# Mutating a nanobody against a bacterial HPr family phosphocarrier protein

Target, HPr family phosphocarrier protein: MDAAETTLEIKNRLGLHLRAASTLAQALRQFSSAVTLSNGAQQVNARSVTSLMMLGAGQGTKLKVRAEGSDAQEALSALKSLFESRFGEE

Starting nanobody, numbered sequentially along the chain: QVQLQESGGGLVQAGGSLRLSCAASGYTSSIINMGWYRQAPGKEREFVAAIFNSGNTDYADSVKGRFTISRDNAKNTVYLQMNSLKPEDTAVYYCAAYTIRLGRLYRYWGQGTQVTVSS

Predicted structure:
């Protein structure tokens, strides 16, 4: 079982609000790895929109992202793409 | 609605070099990154390299220092320069692109190009 982790920064103005959280969870439907996000105080399942929003991650927040599974590096690459693109927002 | 076409695969001796190309067509303005994956017989597909719209790059540990991803924005084309090739690099190499549209992430694949590294 592979594991990978990285730190990603929230770059969109509204942060991890409903739309961004939904996009993140949707993207993970393409992968089987278990993915968690952590702000240092909380760890949440990245497939749960409600849990993602509870992180309260605003613009500039750095999140530790951990993936466990055979496609862990693919999943992290997809999430890095979302963060780099500001979730398709400003 | 993004189509990806790879080229440049082939047979090469260990220690040699190849350069793969991937041209994107269709709704390319929505592409947020492009990259390369590979799959050897009997193994799971694995990430190789990616280049983001920002110009940032990312590489799998197994290829760092040997492979370089680059992009020609004018042609919507990415390249993978593969140097110091080893037999374990033998695989079908797939180009991939991610797009984002209406809050959804989509992933597109090319058909793959075979790279074979002989000892």

All structures and binding outcomes here are computed predictions, not measurements.

## Round 1

The nanobody mutations p.Phe52Asp in CDR2 and p.Ile100Thr in CDR3 give a large predicted loss. In the starting parent sequence, Phe52 lies against target Lys80, Ser81 and Glu84, and Ile100 against target Leu82, Phe87 and Gly88. The variant cannot be placed reliably. Aspartate may repel target Glu84, while threonine offers less nonpolar surface.

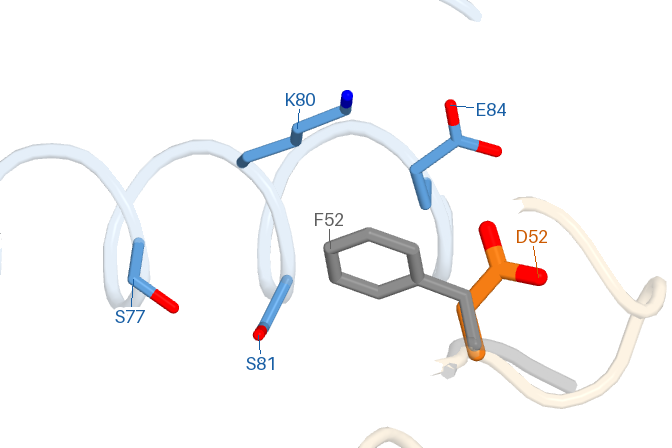
Mutation p.Phe52Asp on the parent pose by target Lys80, Ser81 and Glu84, with the old side chain gray, the new orange and target residues blue. Throughout, dashed lines are the polar contacts of just the one model drawn; the text follows the consensus of the predictions, so the two can differ.

## Round 2

With p.Tyr98Asp and p.Arg104Ile, both in CDR3, the modelled interaction gets much weaker. The parent's Tyr98 touches target Ala78, and its Arg104 touches target Gln26. No dependable pose emerges, but replacing an interface ring with a charge could be costly.

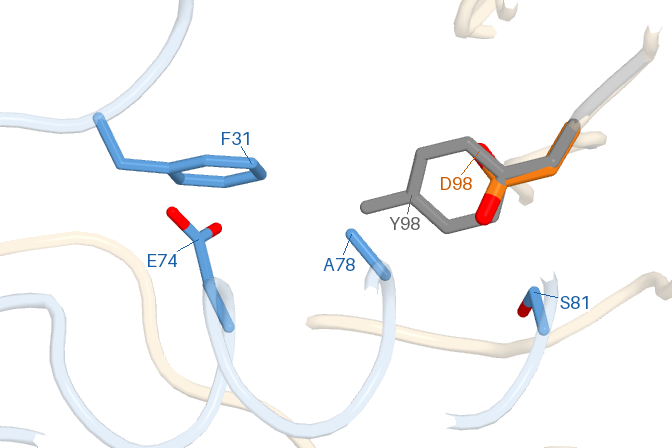
Mutation p.Tyr98Asp on the parent pose, near target Phe31, Glu74 and Ala78.

## Round 3

Combining p.Phe52Ser and p.Ile100Leu brings a large predicted gain, and this becomes the parent sequence. Ser52 trades the ring's packing for a hydrogen bond to target Glu84, while Leu100 stays against target Leu82 and Phe87. Binder Ile32 and Asn33 gain hydrogen bonds to target Ser81 and Ser77 respectively, though binder Arg45 loses its salt bridge to target Glu74. A small hydroxyl plausibly suits this polar helix face, but either mutation could be responsible.

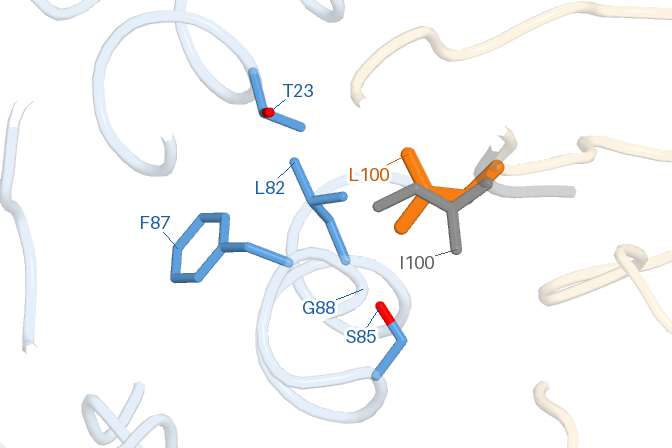
Mutation p.Ile100Leu beside target Leu82, Phe87 and Gly88.

## Round 4

The pair p.Asp58Leu in CDR2 and p.Tyr98Glu is predicted to be very harmful. In the parent, Asp58 hydrogen-bonds to target Ser77 and forms a salt bridge with target Lys80, while Tyr98 rests on target Phe31 and Ala78. The variant docks differently, with Leu58 on target Met53 and Met54 and Glu98 at target Ser48, suggesting that the original site no longer fits.

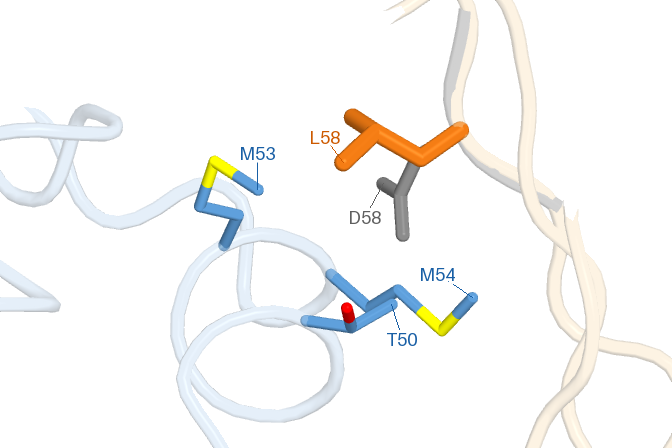
Mutation p.Asp58Leu near target Met53 and Met54, with the parent laid onto the new pose.

## Round 5

Introducing p.Leu100Val and p.Arg104Trp weakens the modelled interaction sharply. Trp104 keeps the contact with target Gln26, but the shorter Val100 only grazes target Leu82 and Phe87. Binder Ile32 and Asn33 also lose hydrogen bonds. Position 100 may need more reach than valine provides.

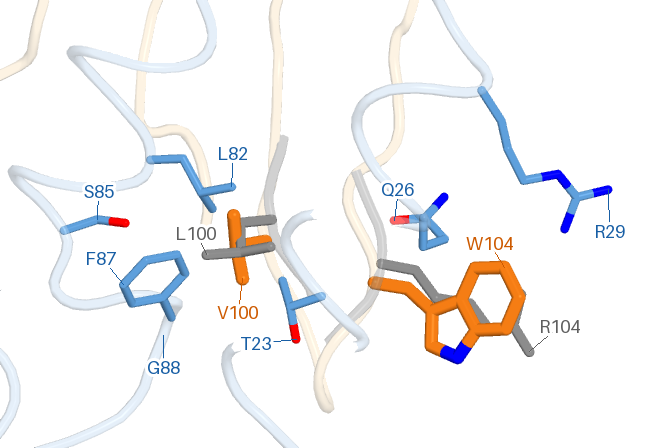
Mutations p.Leu100Val and p.Arg104Trp with target Gln26, Leu82 and Phe87.

## Round 6

For p.Ile32Ser in CDR1 and p.Ser52Arg, the result is a predicted loss. Ile32 sits against target Ser81 and Leu82, whereas Ser32 hardly reaches the former. Arg52 forms a salt bridge with target Glu84 but approaches the positive target Lys80, which may offset that attraction.

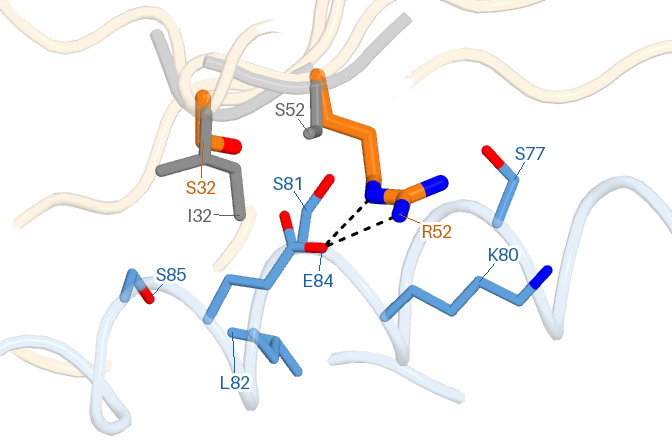
Mutations p.Ser52Arg and p.Ile32Ser with target Lys80, Ser81, Leu82 and Glu84.

## Round 7

Together, p.Ser52Gln and p.Asp58Leu are predicted to be harmful. Gln52 leans on target Lys80 instead of bonding to target Glu84. Leu58 still touches target Ser77 but cannot make aspartate's hydrogen bond or salt bridge. Packing seems a poor substitute for these polar links.

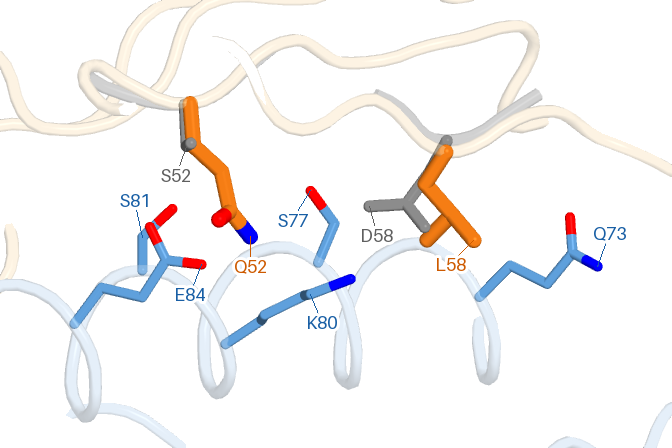
Mutations p.Ser52Gln and p.Asp58Leu with target Ser77, Lys80 and Glu84.

## Round 8

Mutations p.Ile32Tyr and, in CDR3, p.Gly103Ser produce a large predicted loss. The parent's Gly103 bonds through its backbone to target Thr23, and the variant has no trustworthy pose to compare. Tyrosine may be too bulky for isoleucine's place beside target Ser81 and Leu82.

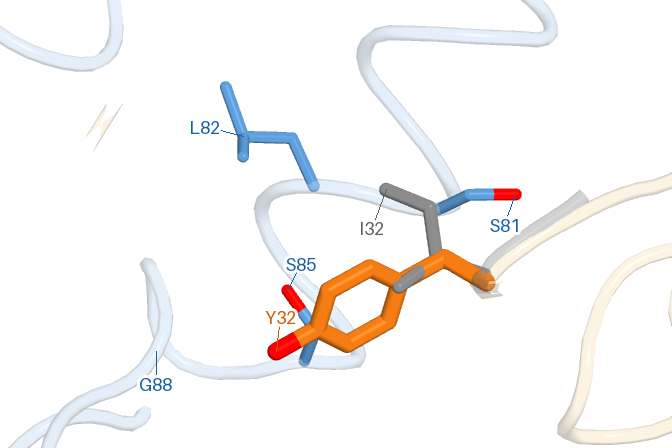
Mutation p.Ile32Tyr on the parent pose, near target Ser81, Leu82 and Ser85.

## Round 9

After p.Ala50Pro and p.Ser52Gly in CDR2, the modelled interaction gets weaker. Pro50 meets target Ser77 more fully than alanine does, but Gly52 has no hydroxyl for target Glu84. Binder Asp58 also loses its polar links to target Ser77 and Lys80, perhaps because the loop shifts.

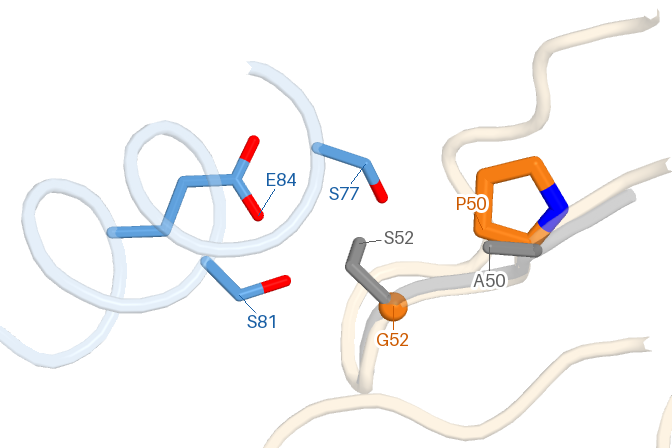
Mutations p.Ser52Gly and p.Ala50Pro with target Ser77, Ser81 and Glu84.

## Round 10

Pairing p.Asp58Glu with p.Leu105Asn in CDR3 is predicted to be very harmful. The parent's Leu105 covers target Ala27 and makes backbone hydrogen bonds to target Gln26 and Gln30. The variant's placement is uncertain. Asparagine may suit that nonpolar contact poorly, and the longer Glu58 may misplace its charge.

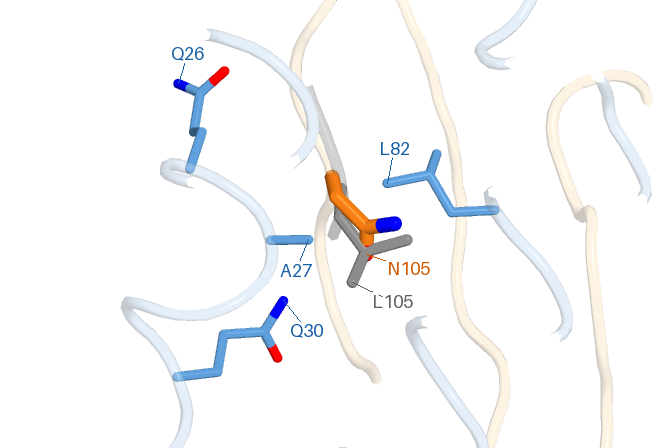
Mutation p.Leu105Asn near target Gln26, Ala27 and Gln30.

## Round 11

From p.Ile32Thr and the CDR2 mutation p.Asn53Asp comes a large predicted loss. Asn53 has no steady target contact in the parent, and the variant finds no convincing pose. Thr32 may cover target Leu82 less well, or Asp53 may repel target Glu84.

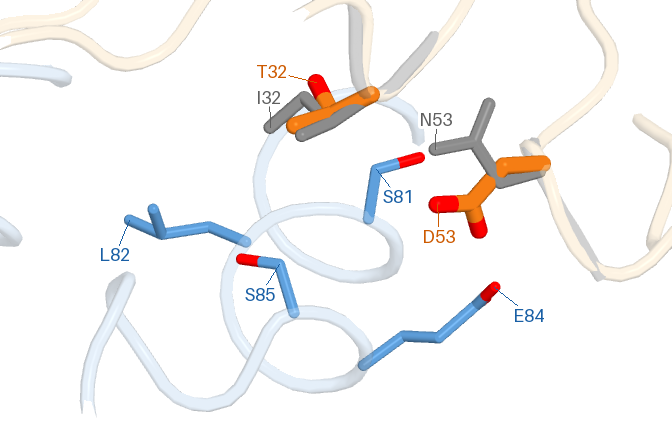
Mutations p.Ile32Thr and p.Asn53Asp on the parent pose, near target Ser81, Leu82 and Glu84.

## Round 12

With p.Ser52Thr and p.Leu105Pro, the modelled interaction becomes far weaker. Thr52 retains the bond to target Glu84. Pro105 touches target Gln26 and Ala27 but loses both of leucine's backbone hydrogen bonds, and binder Tyr98 and Arg104 each lose a contact. Proline's rigid ring and missing amide hydrogen are a likely cause.

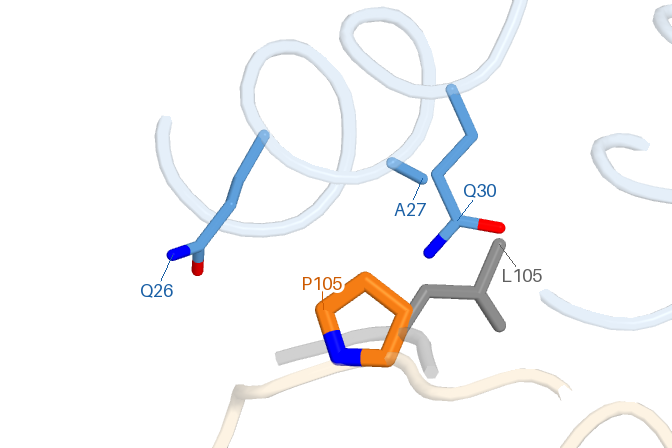
Mutation p.Leu105Pro beside target Gln26, Ala27 and Gln30.

## Round 13

The mutations p.Asn33His in CDR1 and p.Gly103Lys are predicted to be harmless but bring no gain, so the parent sequence stays. Like asparagine, His33 bonds to target Ser81 and the backbone of target Ser77. Lys103 keeps the backbone bond to target Thr23 and adds a bond to target Gly88, possibly offset by the like charge of target Arg19.

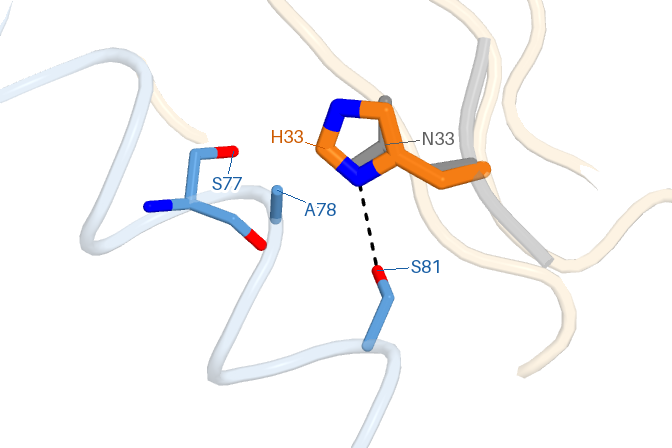
Mutation p.Asn33His beside target Ser77, Ala78 and Ser81.

## Round 14

Applying p.Ser54Gly in CDR2 and p.Tyr98Leu leaves predicted binding about level, and neither is kept. Gly54 uses its backbone to replace serine's bond to target Glu84. Leu98 loses target Phe31 but still meets target Ala78, so a ring appears dispensable here. Elsewhere, binder Asp61 gains bonds to target Gln73 while binder Ile32 and Asn33 lose contacts.

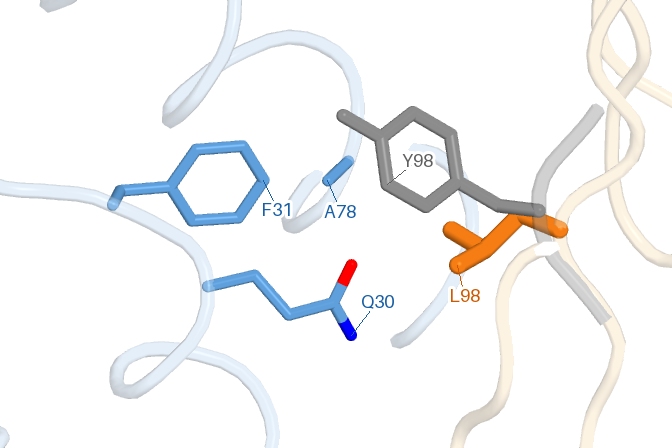
Mutation p.Tyr98Leu near target Gln30, Phe31 and Ala78.

## Round 15

The combination of p.Ser54Arg and p.Leu105Asn causes a large predicted loss. No reliable pose shows what becomes of the parent's contacts with target Glu84 and Ala27. Sharing Asn105 with round 10 casts suspicion on that residue, although it is never tested alone.

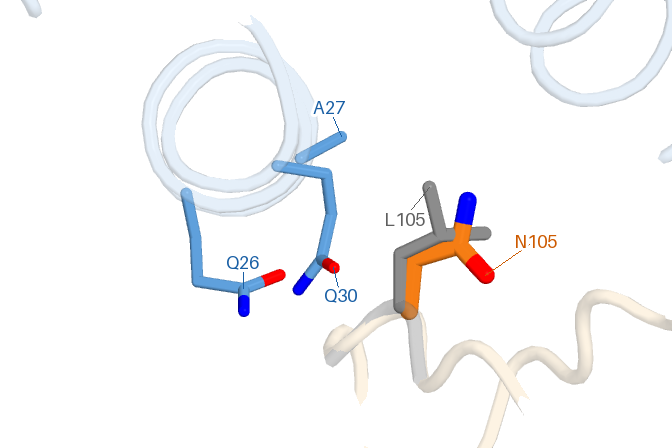
Mutation p.Leu105Asn on the parent pose, by target Gln26, Ala27 and Gln30.

## Round 16

Under p.Ser54Gly and p.Arg104Ile, the modelled interaction holds steady, and the parent sequence is retained. Gly54 again bonds to target Glu84. Ile104 preserves the contact with target Gln26 and removes a positive charge near target Arg29. This tolerance points to Asp98 as the likelier problem in round 2.

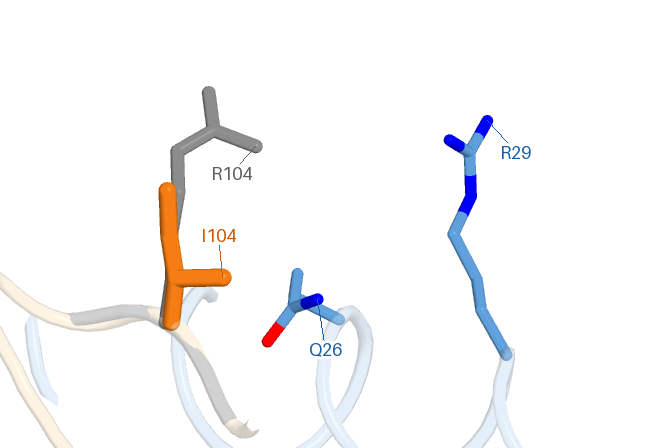
Mutation p.Arg104Ile beside target Gln26 and Arg29.

## Round 17

Mutations p.Ser54Thr and p.Gly103Ala yield no clear predicted change and are not carried forward. Their respective bonds to target Glu84 and Thr23 persist, and Ala103 also touches target Arg19. Since position 103 accepts alanine and lysine, Tyr32 is the stronger suspect in round 8.

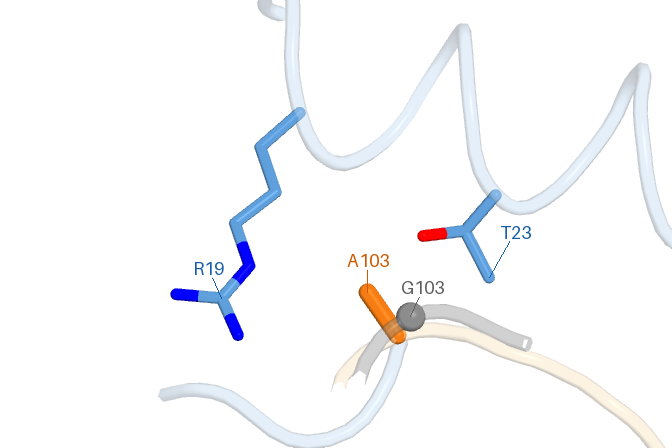
Mutation p.Gly103Ala beside target Arg19 and Thr23.

## Round 18

Together, p.Asn33Gln and the CDR2 mutation p.Asn56Ser are predicted to be helpful, and both are kept. Gln33 preserves the bonds to target Ser77 and Ser81, and Ser56 the bond to target Glu84. Binder Thr57 gains a backbone bond to target Lys80, while binder Ile32 loses its own to target Ser81. These similar contacts do not clearly explain the gain.

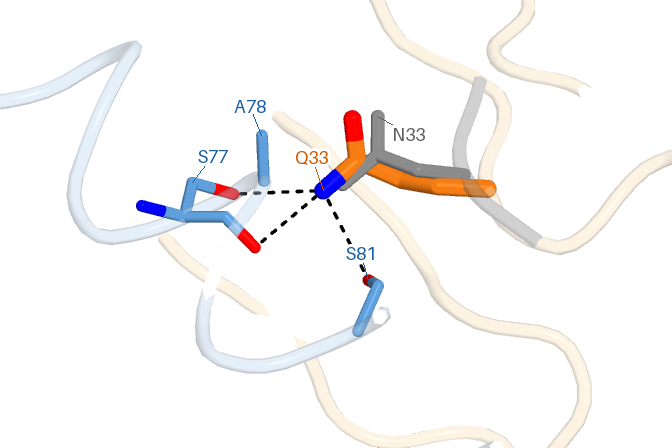
Mutation p.Asn33Gln beside target Ser77, Ala78 and Ser81.

## What the predictions favor

The best design carries p.Asn33Gln, p.Phe52Ser, p.Asn56Ser and p.Ile100Leu, a large predicted gain over the start, with a confidently modelled interface.

Final sequence: QVQLQESGGGLVQAGGSLRLSCAASGYTSSIIQMGWYRQAPGKEREFVAAISNSGSTDYADSVKGRFTISRDNAKNTVYLQMNSLKPEDTAVYYCAAYTLRLGRLYRYWGQGTQVTVSS

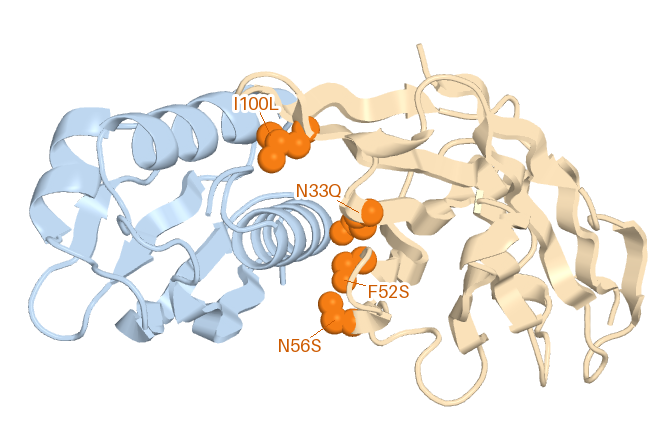
The final complex, with the target pale blue, the binder pale orange and side chains that differ from the start as orange spheres.

Along the target helix bearing Ser77, Lys80, Ser81 and Glu84, the predictions favor polar partners: binder Gln33 for the serines, Asp58 for the lysine, and small hydrogen-bond donors at 52, 54 and 56 for the glutamate. Binder Tyr37, Tyr98 and Arg107 engage target Glu74.

Nearby, they favor nonpolar side chains: binder Ile32 and Leu100 around target Leu82, tyrosine or leucine at 98 over target Ala78, and Leu105 on target Ala27, its backbone free to hydrogen-bond. Binder positions 54, 103 and 104 tolerate some variety.

Because every mutation comes paired, individual effects remain inferences. The predictions argue against acids at binder position 98, shorter side chains at 100, asparagine or proline at 105, and the tested replacements for Ile32, Ser52 and Asp58.